# Substitutions in an antibody Fv against a DUF952 protein

The target was a DUF952 domain-containing protein from Rhodobacterales.

Target sequence: MRIYKILRAEEWAALEGAGETPGAPIDVADGYVHFSTAAQAAETAAKYFAGVDGLVLAAMDANALGDALKWEVSRGGDKFPHLYGPLRRADVIWHAPLPVKDGAHVFPEGM

Starting Fv, numbered sequentially along each chain: VH: QVQLQQSGPRLVRPSQTLSLTCAISGDSVSSRFSQWSWIRQSPSRGLEWLGRTSYRRRWRNDYAVSVKSRITVNPDTSRNQFTLQLNSVTPEDTALYYCARLPGFEDDPEDAYWGQGTLVTVSS VL: QSALTQPASVSGSPGQSITISCTGTSSGHITYNFYTWYQQHPDKAPKVLLYYINNRASGVSSRFSGSKSGNTASLTISGLQAEDQADYHCSSLNGLGLIVFGGGTKLTVL

A model of the two together, with the target as the first chain:
């Protein structure tokens, strides 16, 4: 199953340079790396990244992340994929820009 | 309804340990949805986040750099509470201390709950 | 110095608009879209007003709005009312995922 991480430009650059990351500051604060499904990604961008330029969308396979990936119910009732471990550059299948157009982020085809 | 009730001394002498307790009702200190923080407020420094404890498949503690060498935040599951211990206090640690439950990323941010506050004076 | 800088005080008359700024420092602090604004009346704990730039907490008037440009978040209060007189605090995360607060702003309604 395909899952997605929205990263700021500096967070992506850090992942590329180090080969792994403990996540964005909010991931470190919460204790796991937050991901979205294809169905969740647009709402995540709208709620947490509105108007932010330079975003990178990174795609991974949930099955490739093994036991460290947990599907956990949020306080709001929806299930989200959470990684209890570092996000590794090698697990990223593809990445693409996530530009802003007309007040919303434009997601790539084929998600 | 979640409520946080603070207790502890209001006067602490310099070089001693400041110890405060935050009792929780309506939630569990081990809830994976919750992060349990201590924050203090003074006229000179405003609000200052000190540290937190949280349970995410294991207990985790995070502390502000400014106090990291002196602070411990401990959960107590049997009493459903968490504590602040701040060692080697000086008069600069005089402040109004709050405990709080602060929401995580996927939580509703307005689900923050604060204790009533405890004014702690550090003086000889 | 706080990692987030706010003006110490602002003032305005009823009906006016005011803006309170919150600027991240250049000392390597990473500011993200997780700016939160708190309102604090005397002798009360802070309460969430806006979260993640411009999301209003439940029950918060549309007179309160937020924005961000670069390292600066802004809280705007339009149609200023006497009950808006309070302390206002901004908050964010630093690069280590630790919570940081601004120094606070006292709003006086004249």
């Amino acid at each position: 199953m395909r899952i997605y991480k929205i990263l700021r430009a500096e967070e992506w650059a850090a992942l590329e340079g180090a080969g792994e990351t403990p996540g964005a500051p909010i991931d470190v604060a919460d204790g796991y790396v937050h991901f979205s499904t294809a169905a969740q990604a647009a709402e995540t961008a709208a709620k947490y990244f509105a108007g932010v330029d330079g975003l990178v969308l990174a795609a991974m396979d949930a099955n490739a992340l093994g036991d460290a990936l947990k599907w956990e119910v949020s306080r709001g009732g929806d299930k989200f994929p959470h990684l209890y471990g570092p996000l590794r550059r090698a697990d990223v299948i593809w990445h693409a820009p996530l530009p802003v157009k007309d007040g919303a982020h434009v997601f790539p085809e084929g998600m | 309804q979640v409520q946080l009730q603070q207790s502890g001394p209001r006067l602490v002498r310099p070089s001693q340990t400041l110890s405060l307790t935050c009792a929780i009702s309506g939630d569990s200190v081990s809830s994976r949805f919750s992060q349990w923080s201590w924050i203090r407020q003074s006229p000179s420094r405003g609000l200052e986040w000190l540290g937190r404890t949280s349970y995410r498949r294991r207990w985790r503690n995070d502390y502000a750099v400014s106090v990291k060498s002196r602070i411990t935040v401990n959960p107590d599951t049997s009493r459903n509470q968490f504590t602040l211990q701040l060692n080697s206090v000086t008069p600069e640690d005089t402040a109004l201390y709050y405990c709080a439950r602060l929401p995580g990323f996927e939580d509703d941010p307005e689900d923050a709950y604060w204790g009533q506050g405890t004014l702690v004076t550090v003086s000889s | 110095q706080s990692a987030l800088t706010q003006p110490a005080s602002v003032s305005g008359s009823p009906g006016q608009s005011i803006t309170i700024s919150c600027t991240g420092t250049s000392s390597g602090h990473i500011t993200y879209n997780f700016y939160t604004w708190y309102q604090q009346h005397p002798d009360k704990a802070p309460k969430v007003l806006l979260y993640y730039i411009n999301n209003r907490a439940s029950g918060v008037s549309s007179r309160f709005s937020g924005s961000k440009s670069g390292n600066t978040a802004s809280l705007t209060i339009s149609g200023l009312q006497a009950e808006d007189q309070a302390d206002y605090h901004c908050s964010s995360l630093n690069g280590l995922g630790l919570i940081v607060f601004g120094g606070g702003t006292k709003l006086t309604v004249l």

Every structure and effect reported here rests on a model's prediction and rating of the interface, not on measurement.

## 1. VL L96Y

VL Leu96, in CDR-L3, only grazed target Val28. The predicted effect of tyrosine was neutral, so the starting design remained the parent sequence. The ring made the same marginal contact, apparently adding nothing useful.

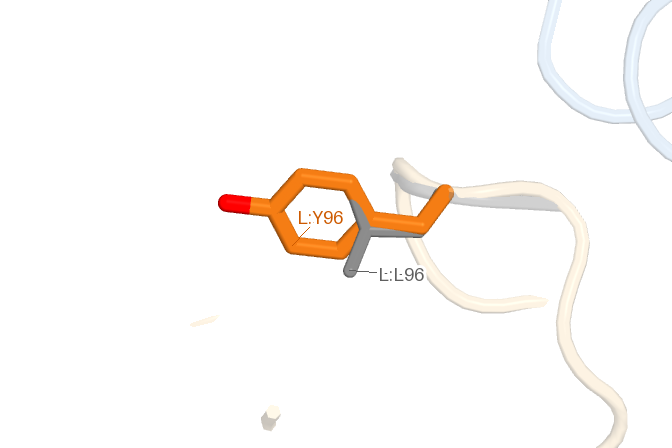
VL L96Y, with the old side chain gray and the new one orange; target residues, blue in the close-ups, are too distant to appear here. In every panel, a dashed line is a polar contact in that particular model; the text follows the consensus of the predictions, so the two can differ.

## 2. VH Q35N

VH Gln35, in CDR-H1, hydrogen-bonded to target Asp30 and the Ala29 backbone. Shortening it was predicted to be neutral. Asn35 kept no steady contact, but VH Arg52 picked up a bond to the Ala29 backbone, which may have compensated.

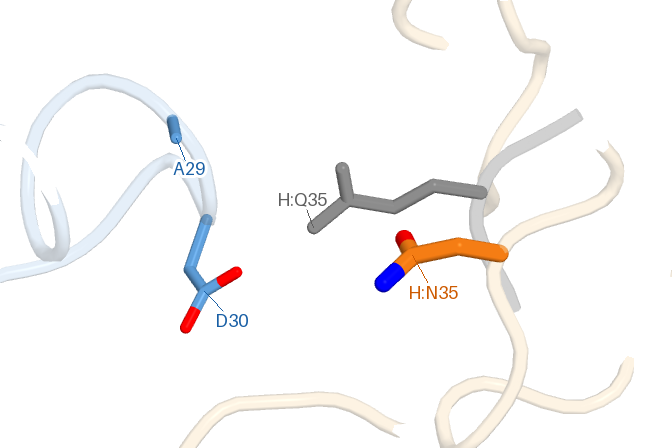
VH Q35N beside target Ala29 and Asp30.

## 3. VH Q35Y and VL G97V

This mutant replaced Gln35 again, along with CDR-L3 Gly97, which brushed target Pro25, Val28 and Ala29. The predicted effect was negative. Tyr35 still bonded to target Asp30 and Val97 lay against Pro25 and Ile26, but VH contacts with Ala29 disappeared. Added bulk at either site may have shifted the pose.

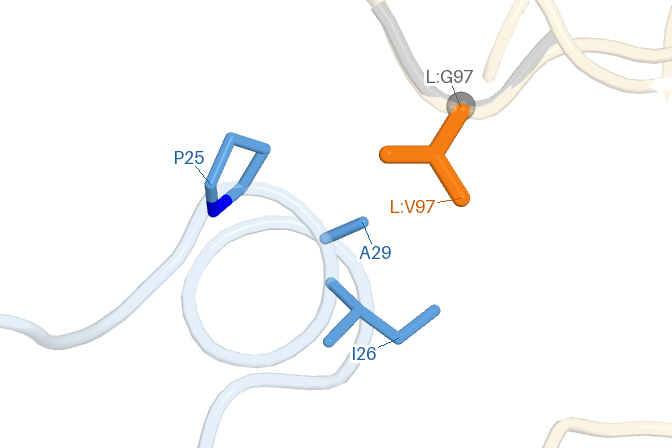
VL G97V with target Pro25, Ile26 and Ala29, the old binder laid onto the new pose.

## 4. VH R52Y and VH G104E

VH Arg52, in CDR-H2, rested on target Ala29, while CDR-H3 Gly104 just reached target Asp30. The pair had a strongly negative predicted effect, leaving no reliable pose. A carboxylate beside Asp30 could have been repelled, though the tyrosine might equally have been responsible.

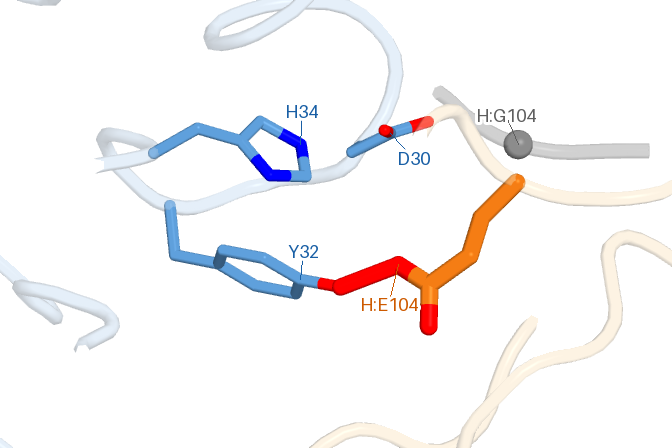
VH G104E with target Asp30, Tyr32 and His34.

## 5. VH R60H

VH Arg60, in CDR-H2, hydrogen-bonded to the backbone of target Val28 and lay against Gly31. With histidine, the prediction was negative. His60 held no steady contact, and two polar links to target Arg75 also vanished. Histidine was probably too short to reach the backbone at this helix end.

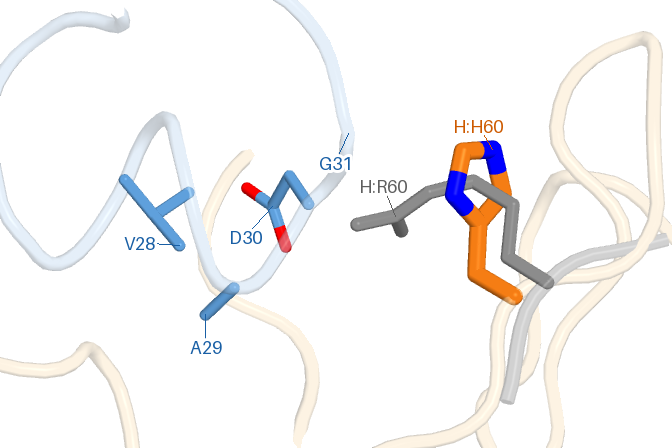
VH R60H near target Val28, Ala29, Asp30 and Gly31.

## 6. VH R60W and VL N94Y

Here Arg60, the partner of target Val28 and Gly31, changed together with CDR-L3 Asn94, which skimmed target Pro25. The predicted effect was strongly negative, and the Fv could not be placed with confidence. Losing arginine's backbone bond plausibly contributed, and either large ring may have added crowding.

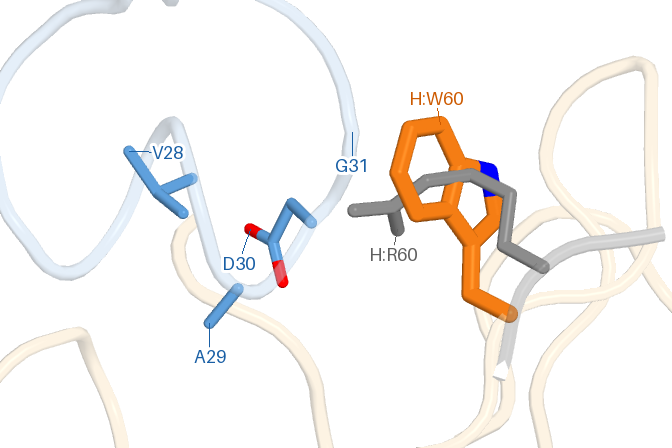
VH R60W with target Val28 through Gly31.

## 7. VH R57G and VL N33S

VH Arg57, in CDR-H2, leaned on target Tyr84 and the similarly charged Lys70; VL Asn33, in CDR-L1, bonded to the target Tyr48 backbone. The prediction came out neutral. Gly57 lost contact, and Ser33 only brushed target Arg8 and Pro25. Relief of charge repulsion may have offset the lost interactions.

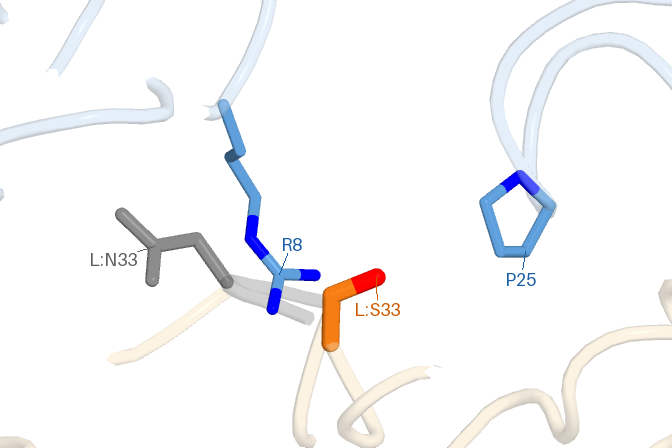
VL N33S with target Arg8 and Pro25, the old binder laid onto the new pose.

## 8. VH F105P

VH Phe105, in CDR-H3, sat against target Ile26, His34 and Tyr48, its backbone bonding to Asp30 and Tyr48. Proline left the prediction essentially unchanged. It settled against target Ile26, Ala29 and Asp30, while VH Glu106 lost contact with target Phe80 and His82. The aromatic ring seemed dispensable, perhaps because new packing compensated.

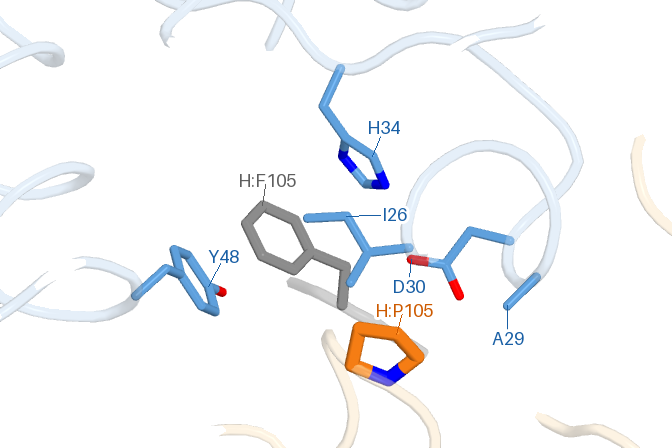
VH F105P among target Ile26, Ala29, Asp30, His34 and Tyr48.

## 9. VH R52M and VL N94Y

In the parent sequence, VH Arg52 contacted target Ala29 and VL Asn94 grazed target Pro25. Replacing both gave a strongly negative predicted effect, with no trustworthy pose to inspect. N94Y, shared with mutant 6, was a reasonable suspect, but both mutants also removed a CDR-H2 arginine.

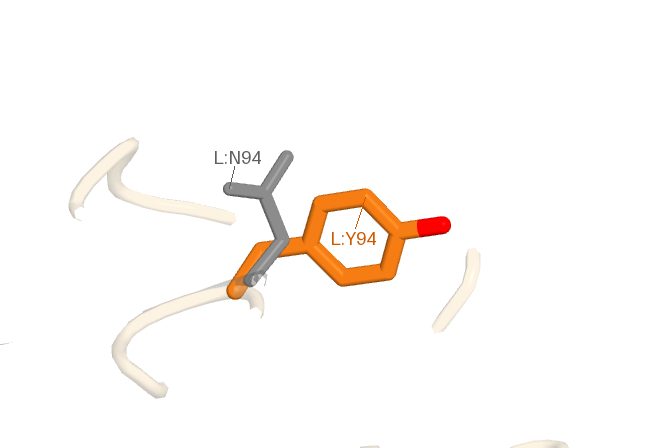
VL N94Y, the mutant laid onto the earlier design's pose, with no target residue close enough to draw.

## 10. VH R32E and VL T31I

VH Arg32, in CDR-H1, lay against target Glu72 and bonded to the Val73 backbone; VL Thr31, in CDR-L1, scarcely reached target Arg8. The predicted effect was neutral. Glu32 made no lasting contact, whereas Ile31 packed against target Pro25, so a loss and a gain may have cancelled.

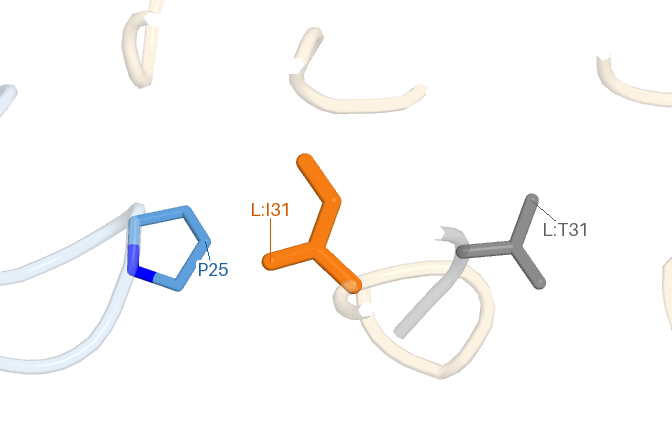
VL T31I beside target Pro25.

## 11. VH F105M

Methionine replaced the Phe105 ring that lay against target Ile26, His34 and Tyr48. The predicted effect was positive, and this mutant became the parent sequence. Met105 kept all three packing partners and the backbone bond to Asp30, though not that to Tyr48. No new contact explained the gain; a flexible hydrophobic chain may simply have fitted better.

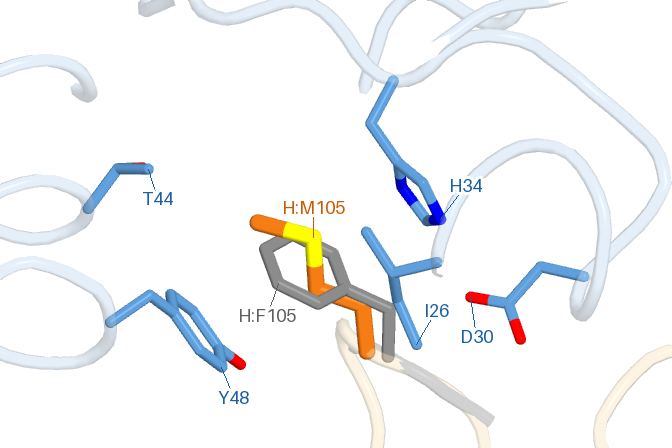
VH F105M among target Ile26, Asp30, His34, Thr44 and Tyr48.

## 12. VH E106D and VL L96N

VH Glu106, in CDR-H3, hydrogen-bonded to target His34 and His82 and packed against His34 and Phe80; VL Leu96 grazed target Val28. The prediction was positive, and both substitutions were carried forward. Asp106 bonded to target Tyr32 and His82, rested on Ser74 and made a backbone-to-backbone bond with Arg75, despite lying near the negative Asp30. Asn96 remained peripheral, making the shorter acid the likelier cause, although it was not tested alone.

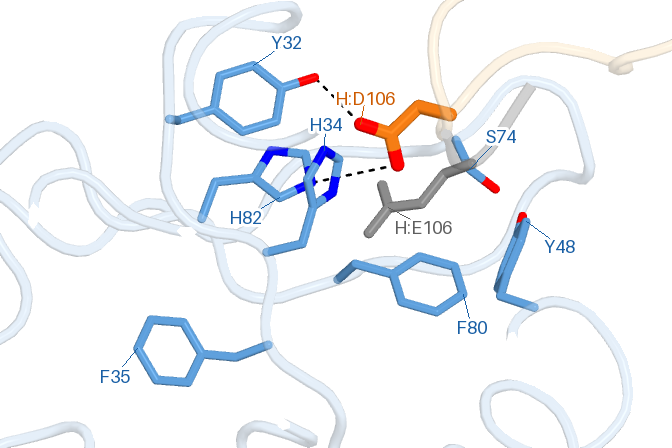
VH E106D with target residues including Tyr32, His34, Ser74, Phe80 and His82.

## 13. VL G97S

VL Gly97 lightly touched target Pro25, Val28 and Ala29. Serine had a negative predicted effect. It packed against all three and bonded to the Pro25 backbone, but VH Arg60 lost its contacts with target Ala29 and Gly31. As valine may have done in mutant 3, a side chain here probably nudged the target helix away from CDR-H2.

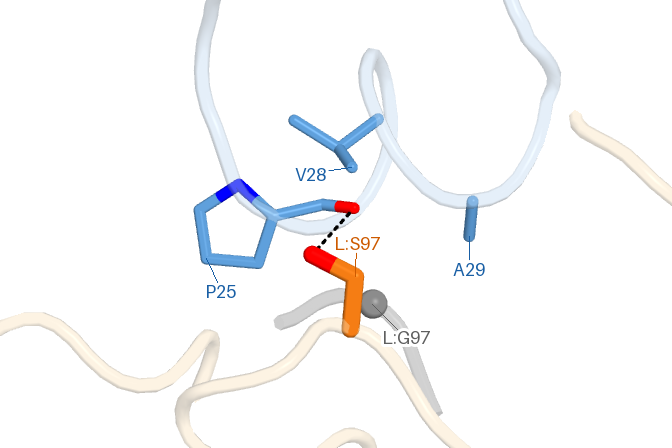
VL G97S beside target Pro25, Val28 and Ala29.

## 14. VH Q35H and VL N94T

VH Gln35 now bonded only to target Asp30, and VL Asn94 still skimmed target Pro25. Their replacement was predicted to be neutral and was not kept. His35 and Thr94 reproduced those contacts. Salt bridges formed from VH Asp27 to target Arg75 and from VH Arg56 to target Asp30, perhaps offset by lost packing at VH Arg32 and Arg60.

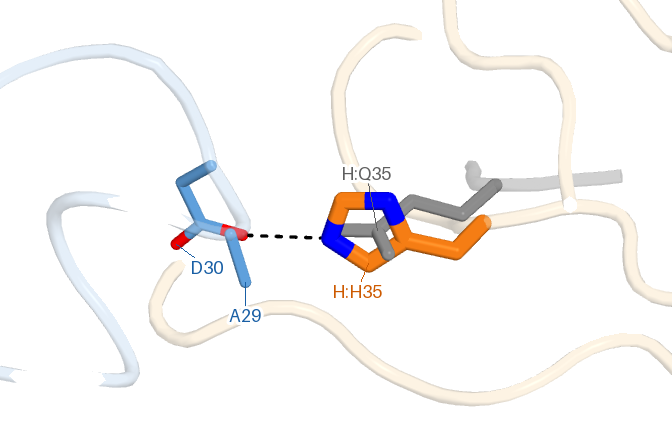
VH Q35H beside target Ala29 and Asp30.

## 15. VH Q35H and VL N33S

The same substitution opposite target Asp30 was paired with one at VL Asn33, by now bonded to the target Ala50 backbone. The predicted effect was positive, and both entered the parent sequence. His35 held Asp30, Ser33 brushed target Arg8 and Pro25, and VL Thr31 gained a bond to target Glu10. Both salt bridges from mutant 14 reappeared. Serine may have let CDR-L1 settle differently, but each substitution had also occurred in a neutral pair, so neither could take sole credit.

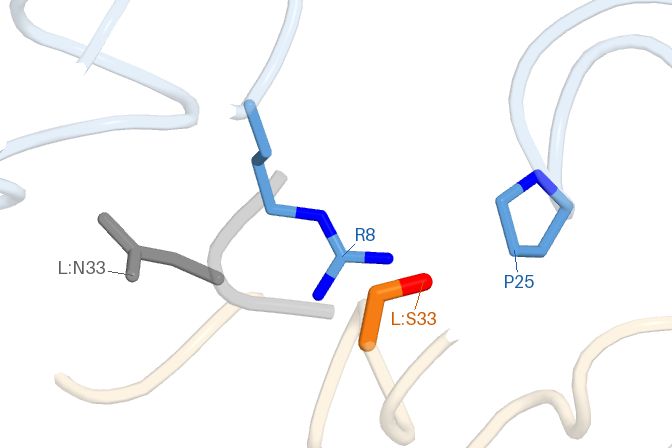
VL N33S near target Arg8 and Pro25, the old binder laid onto the new pose.

## 16. VH R52Q and VH G104N

VH Arg52 still rested on target Ala29, with VH Gly104 just touching target Asp30. The predicted effect was strongly negative. Asn104 packed against Asp30 and bonded to target Tyr32, but Gln52 hardly reached Ala29 and the VH Arg56 salt bridge broke. Crowding at 104, loss of the arginine, or both could have been responsible.

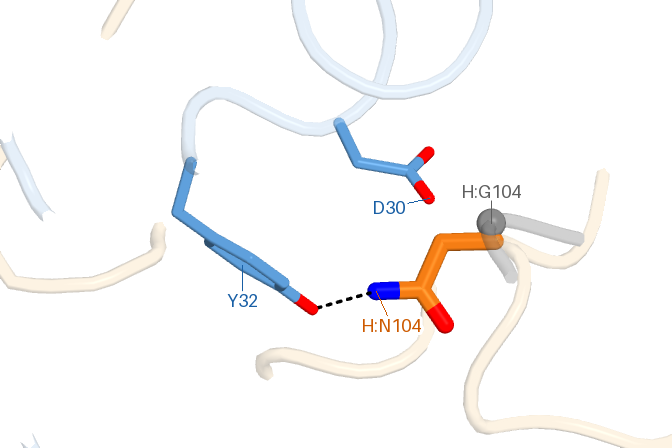
VH G104N beside target Asp30 and Tyr32.

## The final design and what the target favors

Mutant 15 was the best overall, with a confidently modelled interface and a large predicted improvement over the start. It carried VH Q35H, F105M and E106D, with VL N33S and L96N.

Final sequence: VH: QVQLQQSGPRLVRPSQTLSLTCAISGDSVSSRFSHWSWIRQSPSRGLEWLGRTSYRRRWRNDYAVSVKSRITVNPDTSRNQFTLQLNSVTPEDTALYYCARLPGMDDDPEDAYWGQGTLVTVSS VL: QSALTQPASVSGSPGQSITISCTGTSSGHITYSFYTWYQQHPDKAPKVLLYYINNRASGVSSRFSGSKSGNTASLTISGLQAEDQADYHCSSLNGNGLIVFGGGTKLTVL

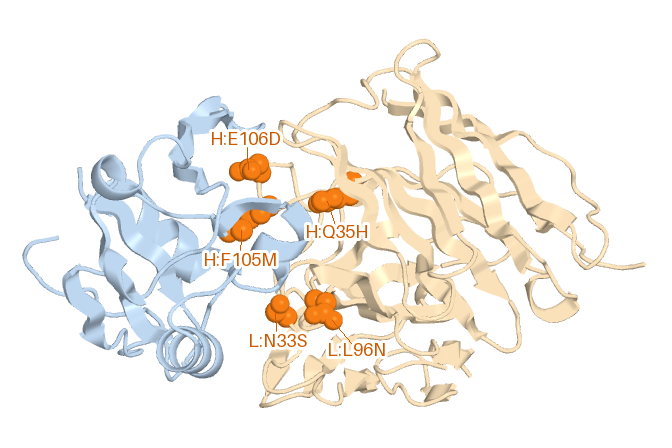
The final complex, with the target pale blue, the binder pale orange and side chains that differ from the start as orange spheres.

The predictions favored a CDR-H3 with a flexible hydrophobic residue at VH 105, against target Ile26, His34 and Tyr48, and probably a short acid at VH 106, reaching target Tyr32 and His82. Around target Val28 to Gly31 they favored hydrogen-bond donors and long cationic side chains: VH His35, Arg52, Arg56 and, on the clearest evidence, Arg60. Target Arg75 paired with VH Asp27 and Asp107, while VL Phe34, Tyr52 and Leu93 covered target Pro25, Ile26 and Tyr48, though none of those five binder positions was varied. A small serine at VL 33, combined with VH His35, accompanied CDR-L1 hydrogen bonds to target Arg8 and Glu10.

The predictions disfavored replacing VH Arg60 or adding a side chain at VL Gly97. From paired substitutions only, they also argued against replacing VH Arg52 or Gly104, or placing tyrosine at VL 94. Extra local contacts did not help when they came at the expense of the CDR-H2 hold on target Val28 to Gly31.